A nanobody against a Streptomyces bulb-type lectin domain

Target, a bulb-type lectin domain-containing protein from Streptomyces: MEPDSHRTRRAPTGTVIAGTHVFRAGQPARAGAASVSVEPDGNFVVRDGSGVVRWAANTASLADRAVFQADGNLVVVASDGTTVWQSGTAGHPGAELVLQESGRLLITSVSGSVLWSGGVLA

Starting nanobody: QVQLVESGGGVVQPGRSLRLSCAASGSLSSLLGTGWYRQAPGKQRELVASIQIYDGSTNYADSVKGRFTISRDNSKNTMYLQMNSLKPEDTAVYYCYAVVSTSPSSRRAKTKAYWGQGTQVTVSS

Computed backbone of the complex, before any changes:
């Protein structure tokens, strides 16, 4: 049994984040035992249920937080607000960020199209 | 245990091109990503371009899109940054970086970043 936040919902294969969401250090999002989080070493990382890194932004120790924005962009920022990585998916209001239990991270449009994926395609 | 050595910096006029190289050596078997950050005087390091190792995808700062191209030669463990249409605003020290997984199969594995010493790029008339 997995806890949900009030801004996320469970789906058959993962956890869906709809709307603006901020990932602060120590505050992972989870789908089963898989997670996505800003880690203490300054990276933004997806791990599967075994803890194996499946995707990372590889932000060179600079990440302070990650933000999924209402315009559909996922950005990782340093402490001064400088963008150090982005998904490049701005211009898609209503997009959702989906973490799958396999450790795959997706951004999907309102029509369900995959706009961006972090990690290996299923 | 990763060493990174940048080269190719210099002084050029606006509108000209430079190509930076980054030679990597050491313990590279767990490499996750690599790329370039730059730092102008009085500013923090900012993204220029990066490559994810597992799928080759690239990321660019908006200020360099269409002008800079990052590429990697896997056979030489060397990464390149082609910088076209250079502007005075591109003046900075350019740092190559690499991120590795410390124990990729461990539940407690972390990532670690390594940086080169930097190479100066100066764009001035």

The site comprised the target's strands around Asn43, Arg47, Arg54 to Ala56 and Gly81 to Gln86, with neighbouring loops including Ser50 to Val53 and Ala57 to Leu62. Both chains are numbered sequentially, without an antibody numbering scheme. All structures and outcomes here were predicted by computer, and binding was never measured.

At the start, the binder's framework lay against target Ala60, Leu62 and Val84, its CDR2 reached Trp55, Asn58, Trp85 and Gln86, and its CDR3 extended toward Asp41, Arg47 and Ser50. Each mutant was compared with the parent sequence, meaning the best design up to that point.

S106R, in CDR3, performed about as well as the parent sequence in silico. Ser106 had only grazed target Gly51, whereas the arginine lay against target Val52 and hydrogen-bonded to the backbone of Val53. It also approached the like charge of target Arg54, and hydrogen bonds from binder Tyr54 and Thr111 were lost. Gains and losses may have cancelled, and the change was not kept.

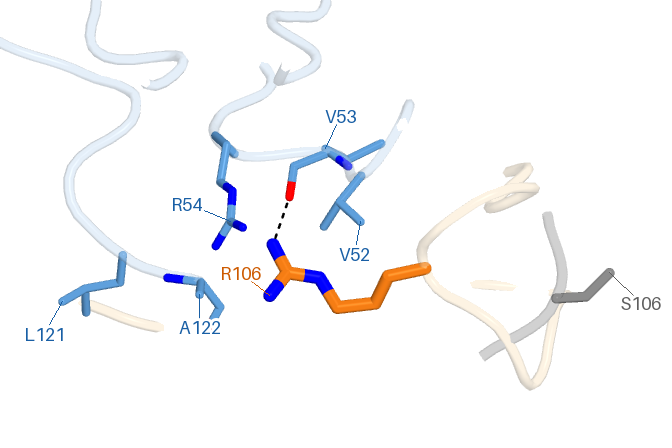
S106R near target Val52, Val53 and Arg54, with the old binder laid onto the new pose; the old side chain is gray, the new one orange and the target blue. The close-ups each come from a single predicted structure, whose polar contacts are dashed; a bond that most other predictions lack is treated as absent in the text.

Y97R, at the base of CDR3, underperformed by a wide margin in silico. Tyr97 had rested on target Ala60 and hydrogen-bonded to the backbone of Asn58, and the mutant could not be placed reliably. A flexible, charged side chain was probably a poor substitute for a ring on this small nonpolar patch.

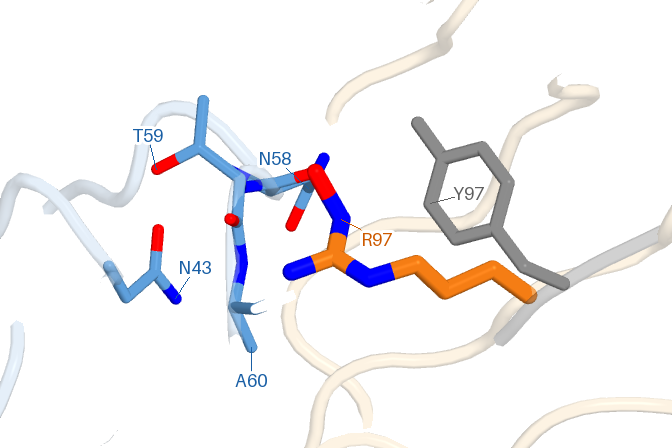
Y97R with target Asn58, Thr59 and Ala60.

P104N made no appreciable difference in silico and was dropped. This CDR3 proline had brushed target Val52, and the asparagine found no lasting partner. Elsewhere, binder Trp115 gained contact with target Leu62, while binder Tyr54 and Thr111 lost hydrogen bonds. Position 104 appeared to be peripheral.

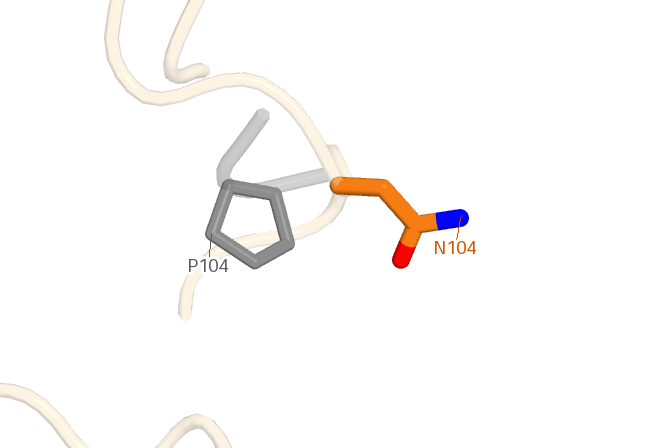
P104N, with the old binder laid onto the new pose and no target residue near enough to draw.

With A113W, the design underperformed severely in silico. Ala113 of CDR3 had sat directly against target Ala60, and the mutant had no dependable binding orientation. There was probably too little room for an indole where a methyl group had fitted.

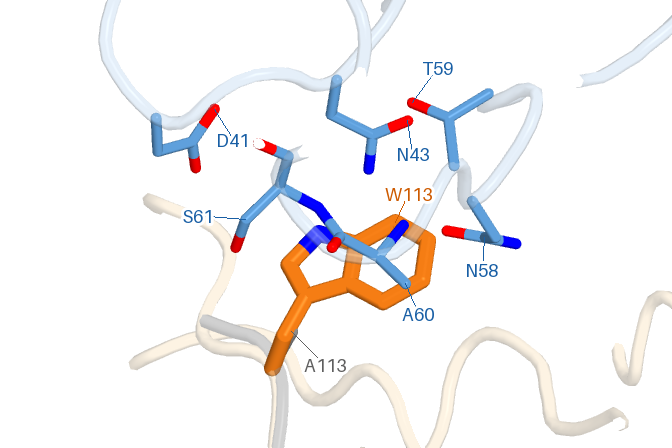
A113W laid onto the earlier design's pose, near target Asn58, Ala60 and Ser61.

The CDR3 mutant S106R/R107K/A109Y outperformed the parent sequence in silico and replaced it. The binder shifted on the target, with Arg106 again meeting target Val52 and the Val53 backbone, close to Arg54. Arg107 had touched target Ser50, whereas Lys107 lay along Val52 and took over the backbone hydrogen bond to target Arg47 from Ala109. Tyr109 covered target Val53 and Ala56 and hydrogen-bonded to Asn58, a good chemical match for a ring with a polar tip.

Elsewhere, binder Tyr60 gained a backbone hydrogen bond to target Gln86 and binder Val99 reached target Ala60, while binder Leu32 and Tyr54 lost hydrogen bonds and Tyr54 left target Trp55. Since S106R alone had been neutral, the gain presumably needed at least one of the other changes, but their shares could not be separated.

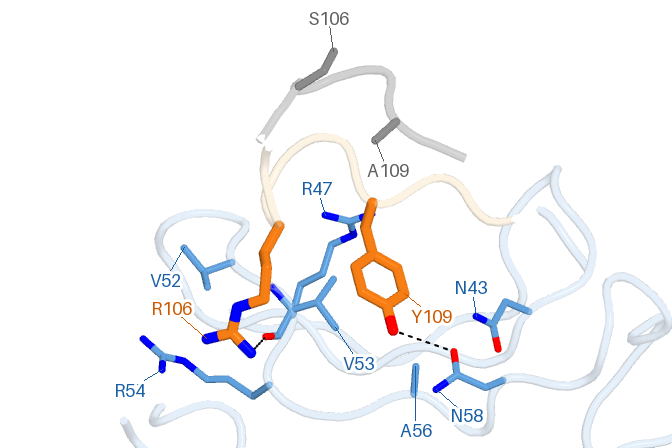
S106R and A109Y with target Val52, Val53, Arg54, Ala56 and Asn58, the old binder laid onto the new pose.

R106P/K107R/Y109F underperformed in silico. Pro106 still touched target Val52 and took up the backbone hydrogen bond to Arg47, but lost the one to Val53. Arg107 bonded instead to the backbone of target Ser50. Phe109 covered target Val45, Val53 and Ala56 but had no hydroxyl to offer Asn58. The lost polar contacts may have mattered, although no single change could be blamed.

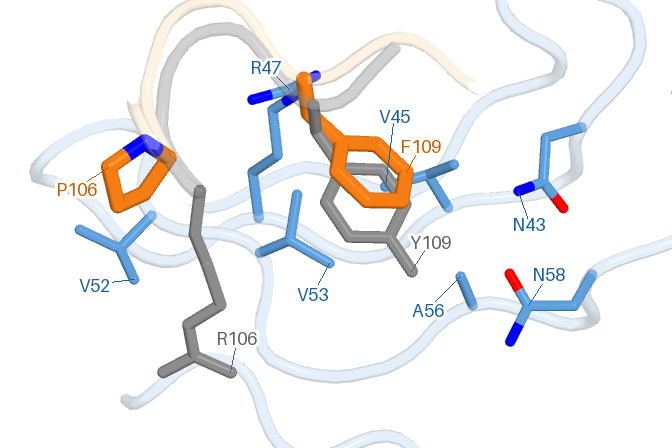
Y109F and R106P with target Val45, Arg47, Val52, Val53 and Asn58.

Y54E, in CDR2, outperformed the parent sequence in silico and was carried forward. Tyr54 had leaned on target Val120, near the C terminus, while the glutamate merely skimmed Leu121. Binder Arg106 lost contact with target Val52 but also moved away from target Arg54. Relief of that repulsion may have helped, though the glutamate made no contact that explained the gain.

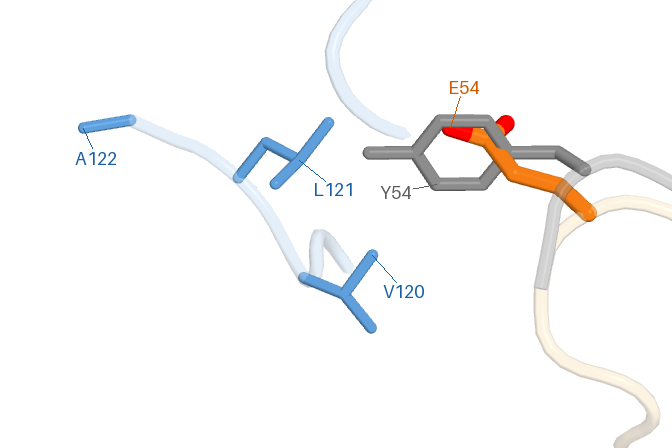
Y54E with target Val120, Leu121 and Ala122.

Y97W underperformed in silico. Tryptophan rested on target Ala60 just as tyrosine had, so the contacts did not account for the loss. Together with Y97R, the result suggested that this position was sensitive to shape as well as polarity.

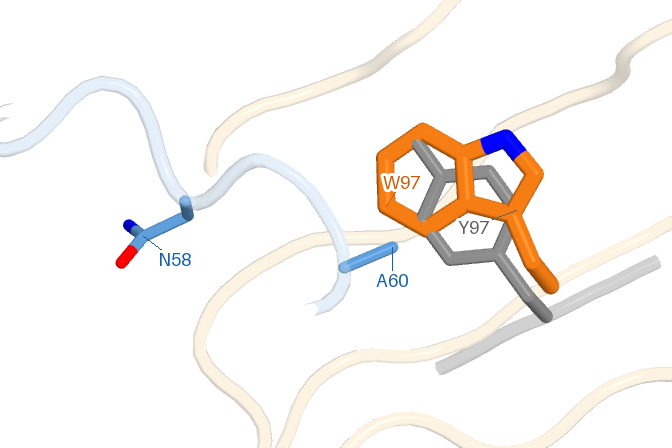
Y97W with target Asn58 and Ala60.

R108N left performance essentially unchanged in silico and was not retained. This CDR3 arginine had made only glancing contact with target Arg47, and the asparagine made none that persisted. Binder Gln44 gained a hydrogen bond to the backbone of target Asp80, without evident benefit.

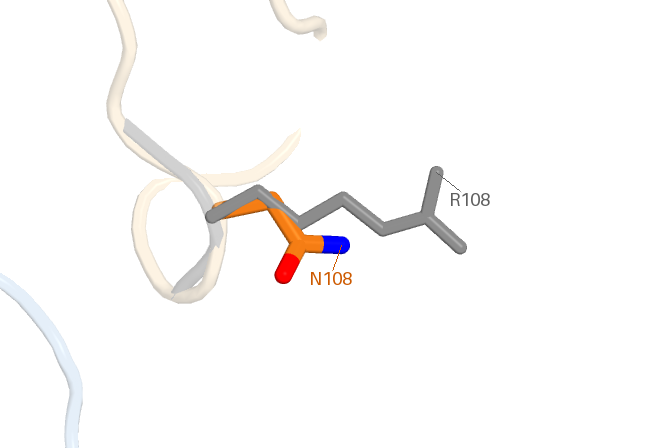
R108N, with no target residue near enough to draw.

Q52E/E54F/K107Y fell well short of the parent sequence, underperforming heavily in silico. Gln52 of CDR2 had hydrogen-bonded to target Asn58 and the backbones of Ala56 and Ala57, Glu54 had skimmed target Leu121, and Lys107 had engaged target Arg47 and Val52. The mutant yielded no trustworthy complex. Glutamate cannot donate side-chain hydrogen bonds as glutamine does, which was one possible cause among the three changes.

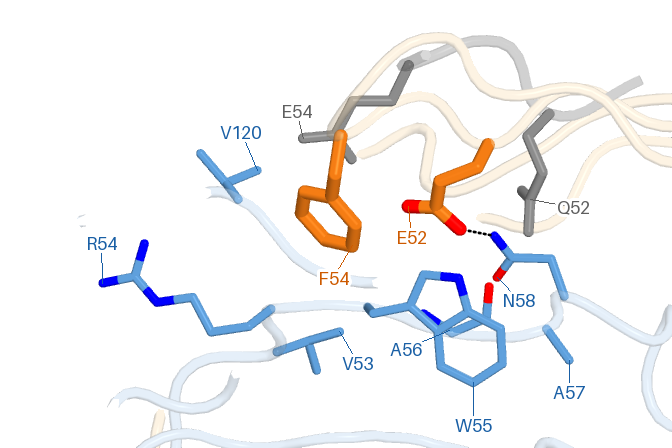
Q52E and E54F with target Ala56, Ala57, Asn58 and Val120.

Q52P also underperformed greatly in silico. Proline made no sustained contact with the target, so the hydrogen bonds to target Ala56, Ala57 and Asn58 disappeared. New contacts from binder Val99, Arg106 and Lys107 did not compensate. The glutamine amide was probably an anchor, although proline could also have distorted CDR2.

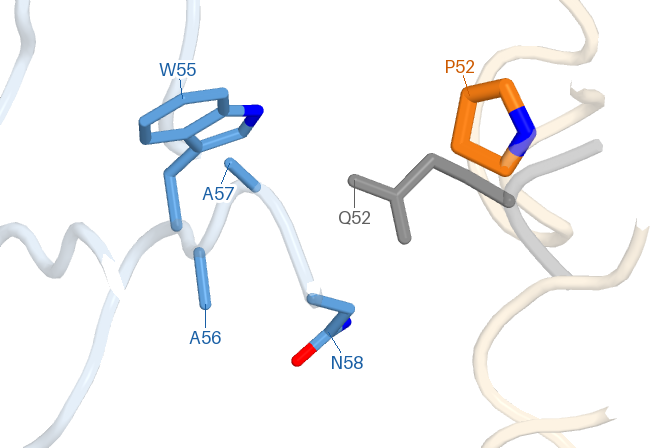
Q52P with target Trp55, Ala56, Ala57 and Asn58.

For N59D, in CDR2, the result was a large underperformance in silico. Asn59 had lain against target Trp85 and Gln86 and hydrogen-bonded to the Gln86 backbone. Aspartate kept a hydrogen bond there but lost the close packing. Binder Gln44 also lost its packing against target Asp80, while binder Val99 reached target Asn58. A charge that is costly to strip of water probably suited the tryptophan's surface less than a neutral amide did.

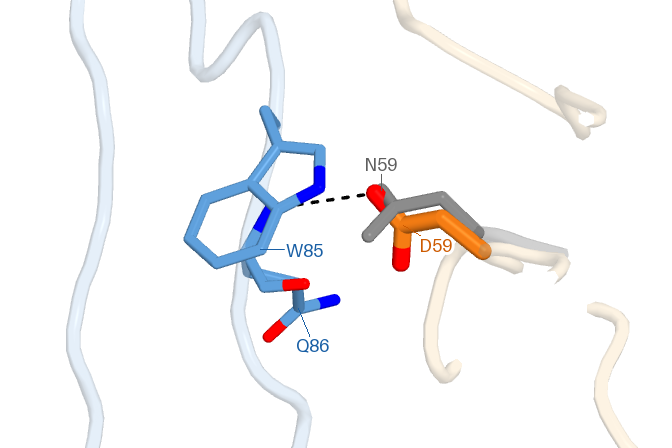
N59D with target Trp85 and Gln86.

E54K underperformed the parent sequence in silico. Where the glutamate had skimmed target Leu121, the lysine lightly touched target Arg54 and Val120, and binder Arg106 again came close to target Arg54. Crowding of positive charges was a plausible cause, consistent with glutamate having done better here than either tyrosine or lysine.

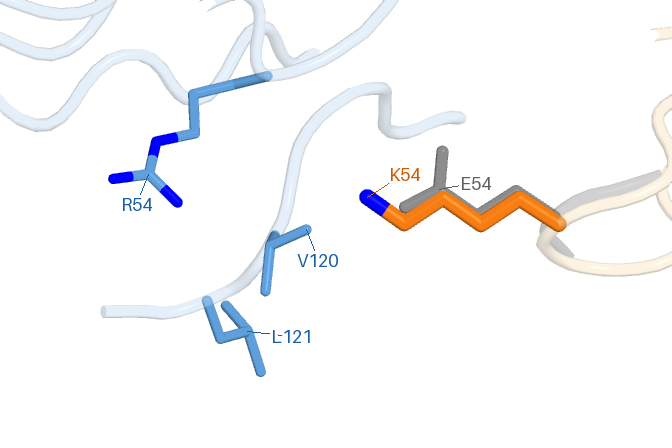
E54K with target Arg54, Val120 and Leu121.

T111R, in CDR3, underperformed sharply in silico. Thr111 had been in light contact with target Asp41, Asn43 and Asn58. The mutant adopted a different pose, with Arg111 hydrogen-bonded to the backbones of target Pro40 and Ser61 and, through its own backbone, to Ser79. The long side chain probably did not fit the original arrangement.

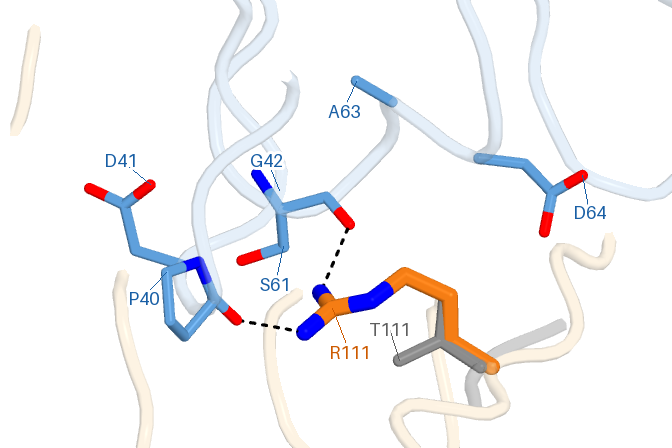
T111R with target Pro40, Asp41 and Ser61, the old binder laid onto the new pose.

G33N, in CDR1, outperformed the parent sequence in silico and was adopted. Gly33 had had no consistent contact with the target, whereas the asparagine settled against target Asn58. It probably filled a gap beside a residue already engaged by binder Gln52 and Tyr109.

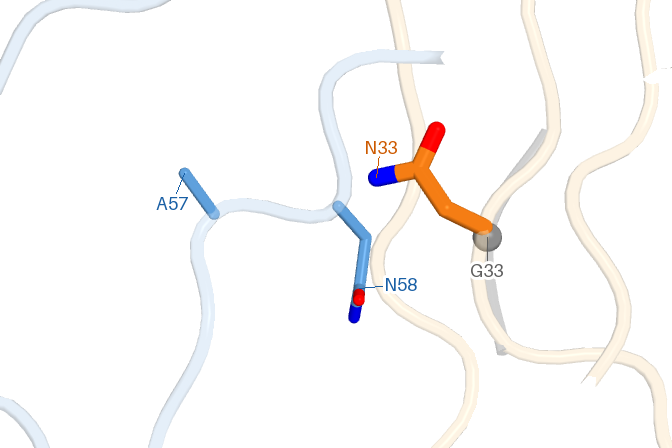
G33N with target Ala57 and Asn58.

N59A/K110I/T111V underperformed drastically in silico, and its position on the target was uncertain. Alanine removed the amide with which Asn59 had met target Trp85 and Gln86. Lys110 had had no stable partner, and valine removed the Thr111 hydroxyl from near target Asn43, Asn58 and Ser61. Positions 59 and 111 had each proved sensitive alone, but the loss could not be assigned to one change.

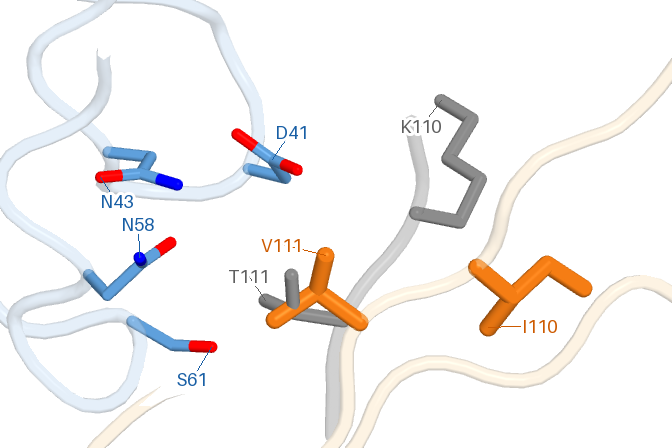
T111V and K110I laid onto the earlier design's pose, with target Asp41, Asn43, Asn58 and Ser61.

The best design overall carried G33N/Y54E/S106R/R107K/A109Y. It far outperformed the starting nanobody in silico, and its interface was predicted with confidence.

Final nanobody: QVQLVESGGGVVQPGRSLRLSCAASGSLSSLLNTGWYRQAPGKQRELVASIQIEDGSTNYADSVKGRFTISRDNSKNTMYLQMNSLKPEDTAVYYCYAVVSTSPSRKRYKTKAYWGQGTQVTVSS

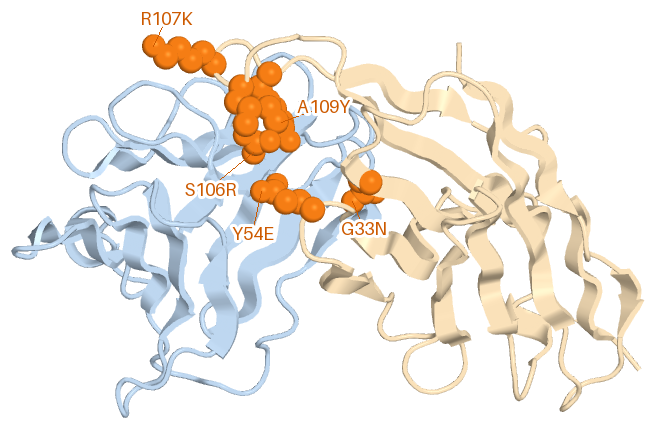
The final complex, with the target pale blue, the binder pale orange and side chains that differ from the start as orange spheres.

The predictions favored a binder that surrounded target Asn58, with glutamine at 52 and tyrosine at 109 supplying hydrogen bonds and Leu32 and Asn33 lying alongside. Target Ala60 was best served by binder Tyr97, Val99 and a small residue at 113, while the binder's Tyr37, Leu47 and Trp115 covered target Leu62 and Val84. At target Trp85 and Gln86, the models preferred a neutral amide at binder position 59, supported by Tyr60 and Asp62. Binder Arg106 and Lys107, favored only in combination with Tyr109, held target Val52, Val53 and Arg47, largely through backbone hydrogen bonds. Glutamate was the preferred residue at binder position 54, while 104 and 108 tolerated asparagine. The predictions argued against tryptophan at 113, arginine at 111, arginine or tryptophan at 97, proline at 52, aspartate at 59 and lysine at 54, near the target's own Arg54.